# Reshaping a minibinder for an ASCH domain protein

We begin with a helical minibinder of 66 residues, modelled against an ASCH domain-containing protein from the TACK group.

Target: MPTFLAKKEVFIWLMQGKKTIDVRKGNPQRGGTIQFICGPHRLLLRVVETQSGRLSDVIRPDNFRQVIPSATSVDDAVAYLRRIYGVYDGVFTAYTVAP

Starting binder: GEEEDEEEWFEDEDLIMEVRGNAEKLYNLVKKASPKVRRKVARYLPYMKNELSPKEIKKIKKLLGV

Structure prediction before any mutation:
């Protein structure tokens, strides 16, 4: 079971169901359930689907709000991820998750 | 409606999570961090191995003294 760290804002979006796609640096980790950790809090979500590619492949006009609910554009959502990952130009994996 | 006192314990974690996949920023965080924050970085470092290279992880361990 992969374990992913999340900042408070992201963890709340996952709990609310507003964020249903979690994008992480790297190739897909195996497992049907992800444990999200935020401080003392844990949330388990099922992996429904994965898609890997460049950041521009996995964050699209049709899905950017499910990745970053506060984003107003694809560029806005990408910038959010760039704060976390910097200039890394390799593979990202989008995990579609559900309760 | 969540508990109010949760906000205080998130501050250190959010600082770490905001830079967890950016080695340069994480180096700078660790260099300036209090002993408490350094212990938190060390605690969460195993979960960052998928997002940082082995060389980056090795440098963070050296900065932490672990």
């Amino acid at each position: 079971m992969p374990t992913f760290l999340a900042k408070k804002e992201v963890f709340i979006w996952l709990m609310q169901g507003k964020k249903t796609i979690d994008v992480r640096k790297g190739n897909p980790q195996r497992g049907g359930t992800i444990q999200f950790i935020c401080g003392p809090h844990r949330l388990l979500l099922r992996v429904v689907e994965t898609q890997s590619g460049r950041l521009s492949d996995v964050i699209r006009p049709d899905n950017f709000r499910q990745v970053i609910p506060s984003a107003t554009s694809v560029d806005d959502a990408v910038a959010y991820l760039r704060r976390i990952y910097g200039v890394y130009d390799g593979v990202f994996t989008a995990y579609t998750v559900a309760p | 409606g969540e508990e109010e006192d949760e906000e205080e314990w998130f501050e250190d974690e959010d600082l770490i999570m905001e830079v967890r996949g950016n080695a340069e920023k994480l180096y700078n965080l660790v260099k300036k961090a209090s002993p408490k924050v350094r212990r938190k970085v060390a605690r969460y470092l195993p979960y960052m191995k998928n997002e940082l290279s082995p060389k980056e992880i090795k440098k963070i361990k050296k900065l932490l003294g672990v």

Binder helix 1 runs along target L5 to K8 and C38 to H41, with its E18 forming salt bridges to target K7 and R83. The following loop meets target I84, while helix 3 lays Y44, Y47 and M48 over target L5. Every structure and outcome here is a model's prediction, plausible but unverified by experiment.

Each swap changes the binder and is judged against the working design, our best so far.

## 1. Positions 7, 20 and 52

Binding-wise, E7->Y/R20->K/L52->A is predicted to be severely impaired. No reliable pose emerges. Of the original residues, only R20 has a substantial contact, against target I84. That makes its replacement a suspect, though the swaps cannot be separated.

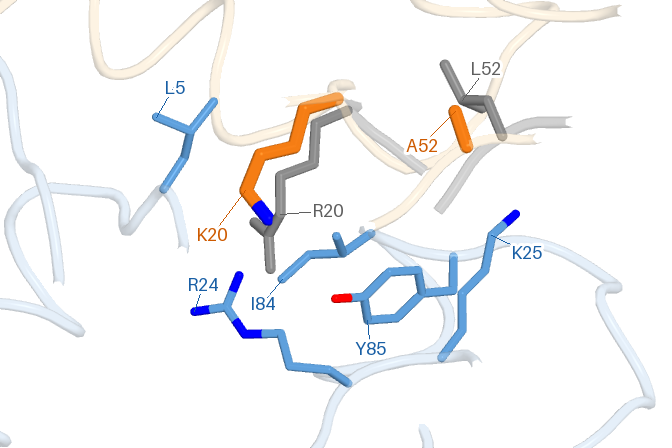
R20->K and L52->A near target R24, K25 and I84, with old side chains gray, new ones orange and target residues blue. The close-ups each come from a single predicted structure, whose polar contacts are dashed; a bond that most other predictions lack is treated as absent in the text.

## 2. Position 9

A quick pass on W9->M: it seems neutral for predicted binding. Methionine keeps tryptophan's contact with target P40 but leaves G39, suggesting that this loop doesn't need a broad ring. We keep W9.

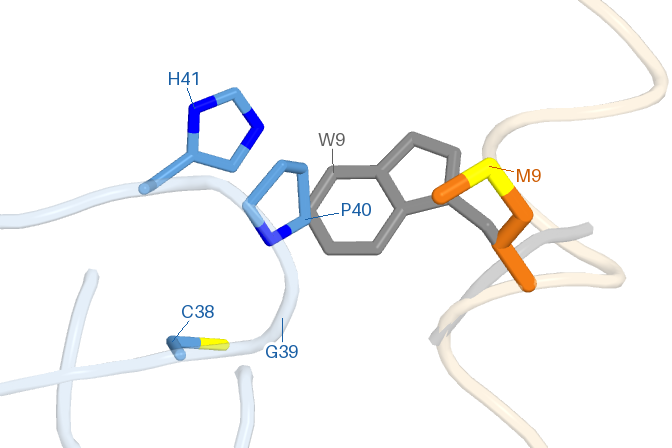
W9->M beside target G39 and P40.

## 3. Positions 10, 17 and 23

As far as predicted binding goes, F10->M/M17->A/A23->G is beneficial. M10 gives up target C38 and H41, and A17 retains only target K7. Position 23 stays off the interface, while binder Y44 gains target I37. Less bulk may let helix 1 settle better, but no single swap can take credit. This becomes the working design.

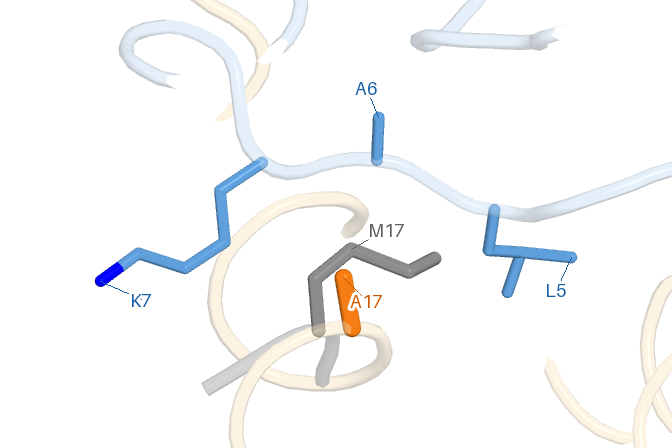
M17->A beside target L5, A6 and K7.

## 4. Positions 9, 10 and 24

The W9->F/M10->F/E24->D design is likely to bind about as well as the working design. The restored F10 leans on target K8, while positions 9 and 24 make no lasting contact before or after. The set is left behind.

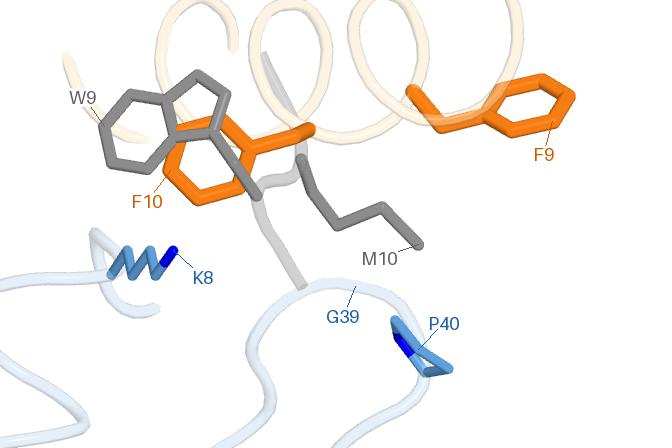
M10->F and W9->F near target K8, G39 and P40.

## 5. Positions 3, 4 and 47

My read on E3->Y/E4->S/Y47->F is probably no real difference in predicted affinity. The N-terminal swaps lose only glancing contact with target K8. In helix 3, F47 covers target T3, L5 and I37 just as tyrosine does, so the hydroxyl looks dispensable. We keep the working design.

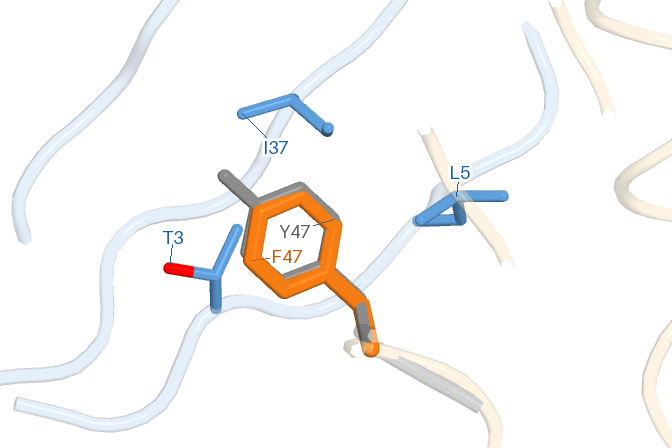
Y47->F against target T3, L5 and I37.

## 6. Positions 14, 21 and 51

The model's output for D14->W/G21->Y/E51->Q is greatly impaired binding. It cannot place this binder convincingly. In the working design, D14 hydrogen-bonds to the target's K8 backbone, G21 skims target I84 and Y85, and E51 hydrogen-bonds to that tyrosine. Large rings could disrupt either of the first two sites.

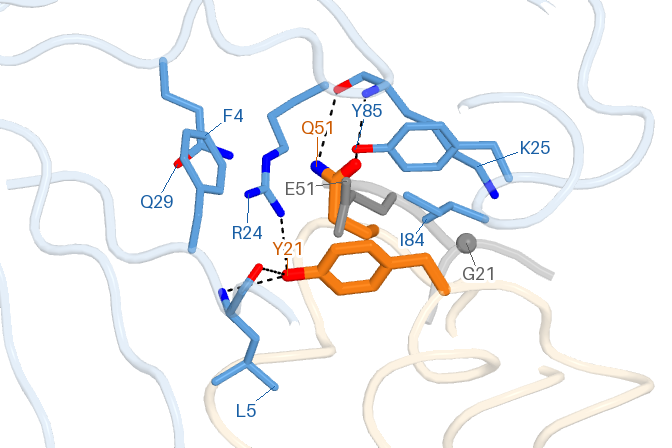
E51->Q and G21->Y near target K25, I84 and Y85.

## 7. Position 21

For binding, G21->L is predicted to be far worse. This swap alone leaves no dependable pose. The loop beside target I84 and Y85 may lack room for a side chain, or need a backbone shape that glycine allows. Either could also explain design 6.

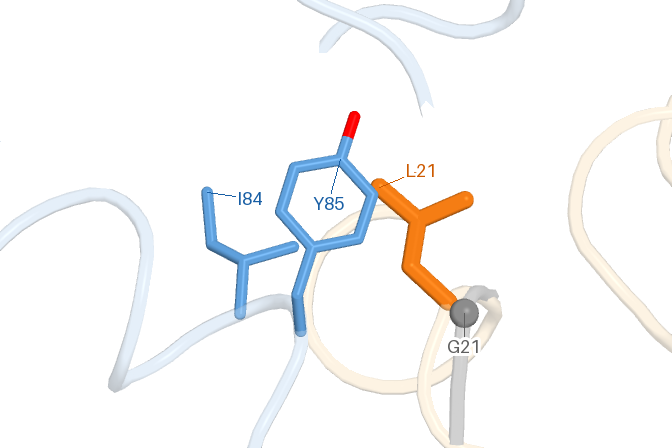
G21->L beside target I84 and Y85.

## 8. Positions 16, 20 and 43

At first pass, I16->F/R20->K/R43->L seems to hurt predicted binding badly. The pose becomes uncertain. Beforehand, I16 only grazes target L5 and R43 has no stable partner, whereas R20 rests on target I84 and hydrogen-bonds to Y85. Lysine may be a poor substitute for arginine's flat guanidinium group, though again it isn't tested alone.

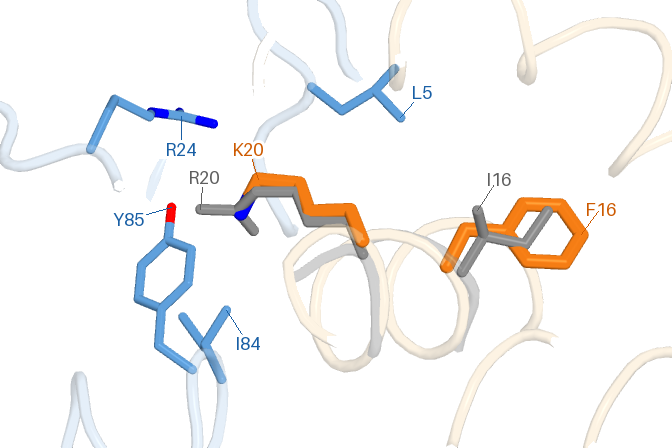
R20->K and I16->F near target L5, R24, I84 and Y85.

## 9. Position 44

Where predicted binding is concerned, Y44->L is neutral. Leucine holds target L5 but loses I37. Meanwhile, binder A17 and R20 reach that L5 as binder Y47 leaves it, so neighbours may compensate around this hydrophobic patch. Y44 stays.

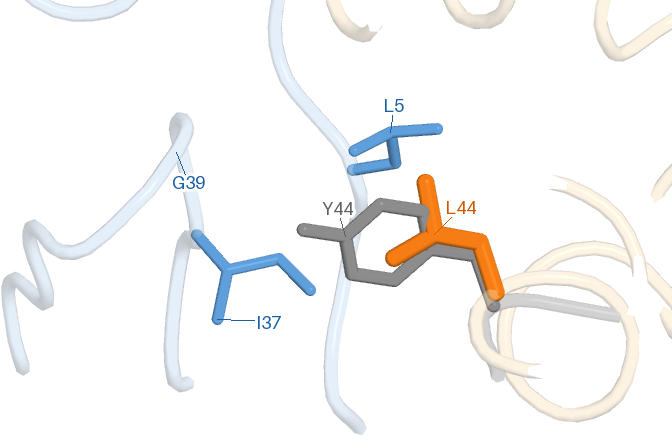
Y44->L near target L5, I37 and G39.

## 10. Position 8

The E8->W design is expected to bind about as avidly as the working design. Tryptophan lies against target H41 and hydrogen-bonds to it, where glutamate has no regular contact. An added contact need not bring a gain, and we keep E8.

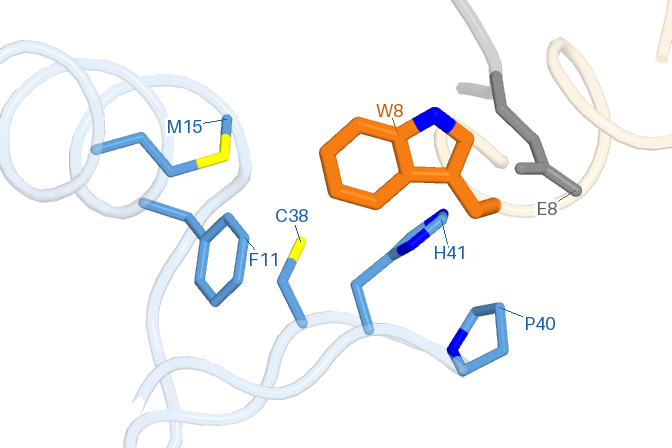
E8->W near target P40 and H41, with the old binder laid onto the new pose.

## 11. Positions 18, 20 and 51

I read E18->K/R20->M/E51->D as a probable large loss in predicted affinity. No trustworthy complex forms. K18 puts a positive charge where glutamate pairs with target K7 and R83. Methionine cannot supply R20's hydrogen bond to target Y85, and the shorter D51 may not reach that ring. Any of these could contribute.

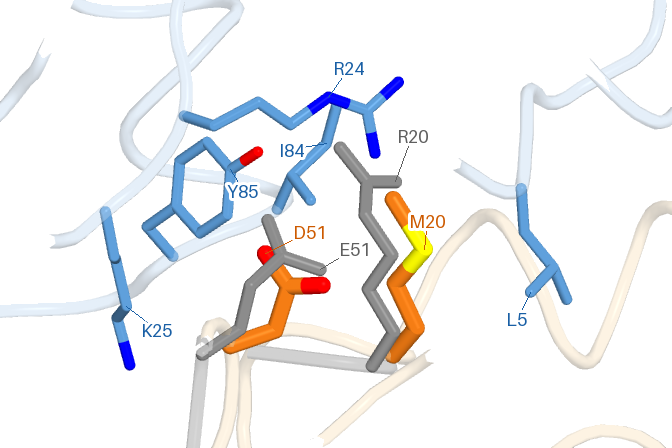
E51->D and R20->M near target R24, K25, I84 and Y85.

## 12. Position 13

For E13->Y, the model returns improved binding. Glutamate meets only target G39, whereas tyrosine fits against A6, C38 and G39 and hydrogen-bonds to the backbone of A6 and I37. The gain may reflect that fit, or simply the removal of a charge beside the target's backbone. We carry Y13 forward.

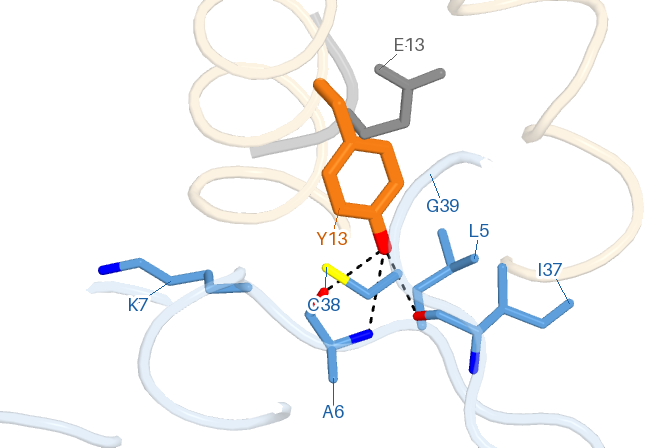
E13->Y among target A6, I37, C38 and G39.

## 13. Positions 13, 48 and 58

Binding-wise, Y13->N/M48->F/K58->E is predicted to be improved. The small, neutral N13 hydrogen-bonds to the backbone of target A6 and G39. F48 takes over methionine's contact with target L5, and position 58 remains off the interface. Binder E6 also gains target P40 and H41. We can't assign the credit, and all three swaps enter the working design.

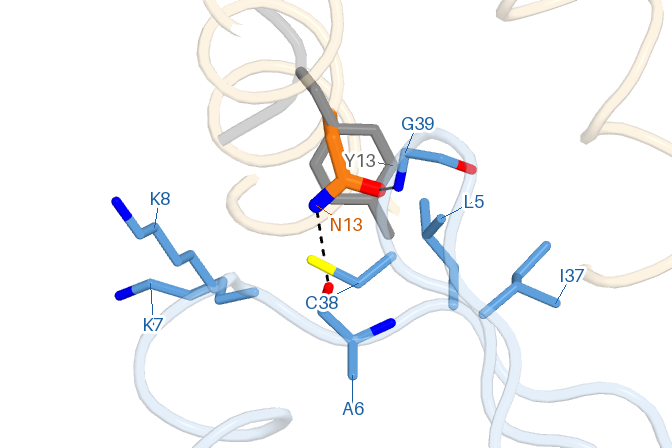
Y13->N among target A6, C38 and G39.

## 14. Position 18

A quick look at E18->D suggests no change in predicted binding. The shorter acid keeps the salt bridge to target K7 and loses R83, so the latter pairing seems optional. We retain E18.

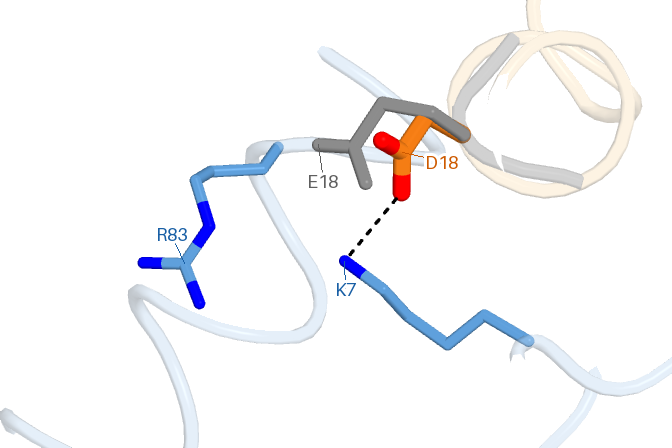
E18->D facing target K7 and R83.

## 15. Positions 13, 17 and 19

For predicted binding, N13->E/A17->F/V19->K is strongly detrimental. E13 loses asparagine's hydrogen bonds to the target backbone, F17 adds bulk against target L5, A6 and K7, and position 19 stays out of contact. Binder E18 also loses its salt bridge to target K7. The returning charge, crowding at 17, or both may be responsible.

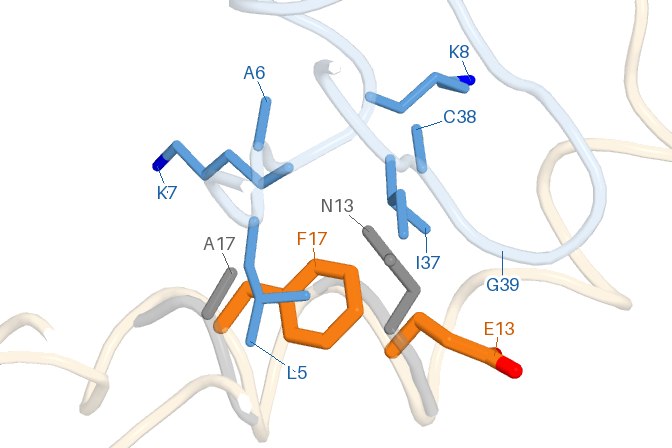
A17->F and N13->E near target L5, A6, K7 and G39.

## 16. Position 17

The A17->G design is likely to match the working design in binding. Glycine merely brushes target L5, K7 and I84, while binder R20 gains contact with that L5. Alanine's methyl group apparently adds little, though we keep it.

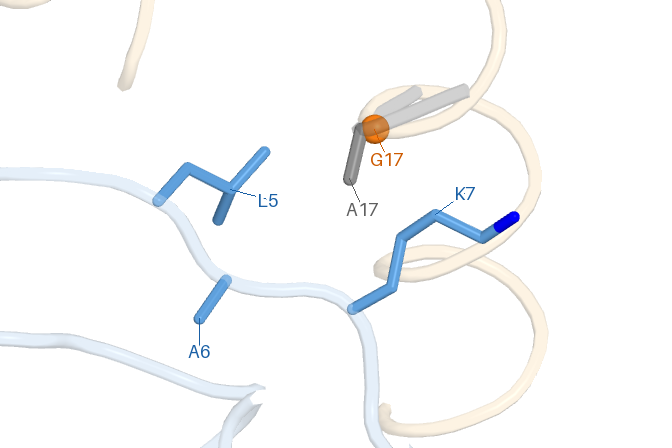
A17->G beside target L5, A6 and K7.

## 17. Position 13

My reading of N13->G is probably no real change in predicted affinity. Glycine gives up the hydrogen bonds to target A6 and G39 and only skims L5. Those bonds therefore look dispensable, and avoiding glutamate here may matter more. N13 stays.

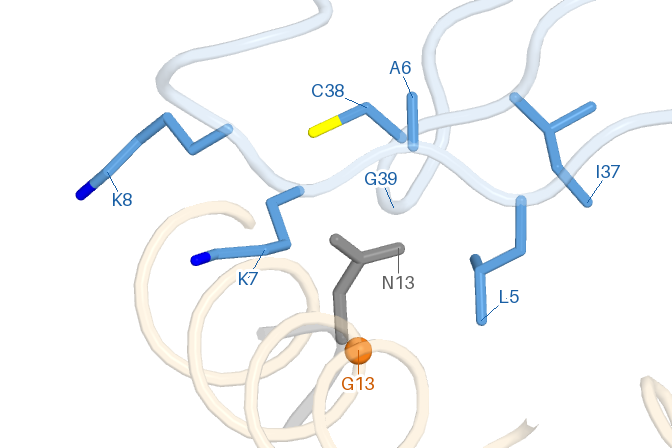
N13->G near target L5, A6 and G39.

## What this target wants

The best design overall is design 13, predicted to bind far better than the start. It carries F10->M/E13->N/M17->A/A23->G/M48->F/K58->E.

Final binder: GEEEDEEEWMEDNDLIAEVRGNGEKLYNLVKKASPKVRRKVARYLPYFKNELSPKEIEKIKKLLGV

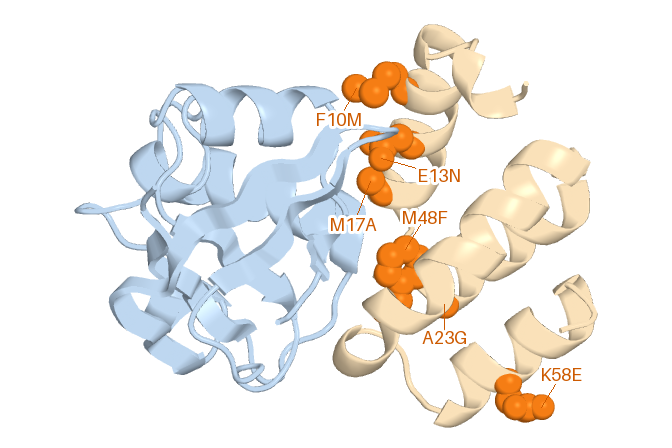
The final complex, with the target pale blue, the binder pale orange and side chains that differ from the start as orange spheres.

The predictions favor hydrophobic cover for target T3, L5 and I37, supplied by binder positions 44, 47 and 48. Aromatics serve well, though leucine is tolerated at 44. Along helix 1, they favor an uncharged residue at 13, a small one at 17 and an acid at 18 facing target K7. Positions 8 and 9 are more forgiving.

Around target I84 and Y85, the clearest preference is for glycine at binder position 21. Binder R20 and E51 are worth keeping, as is D14 by target K8, although the designs that lose them all carry other swaps. The predictions argue against a bulky side chain at 21 and, less firmly, against glutamate at 13, a large ring at 17 or a positive charge at 18.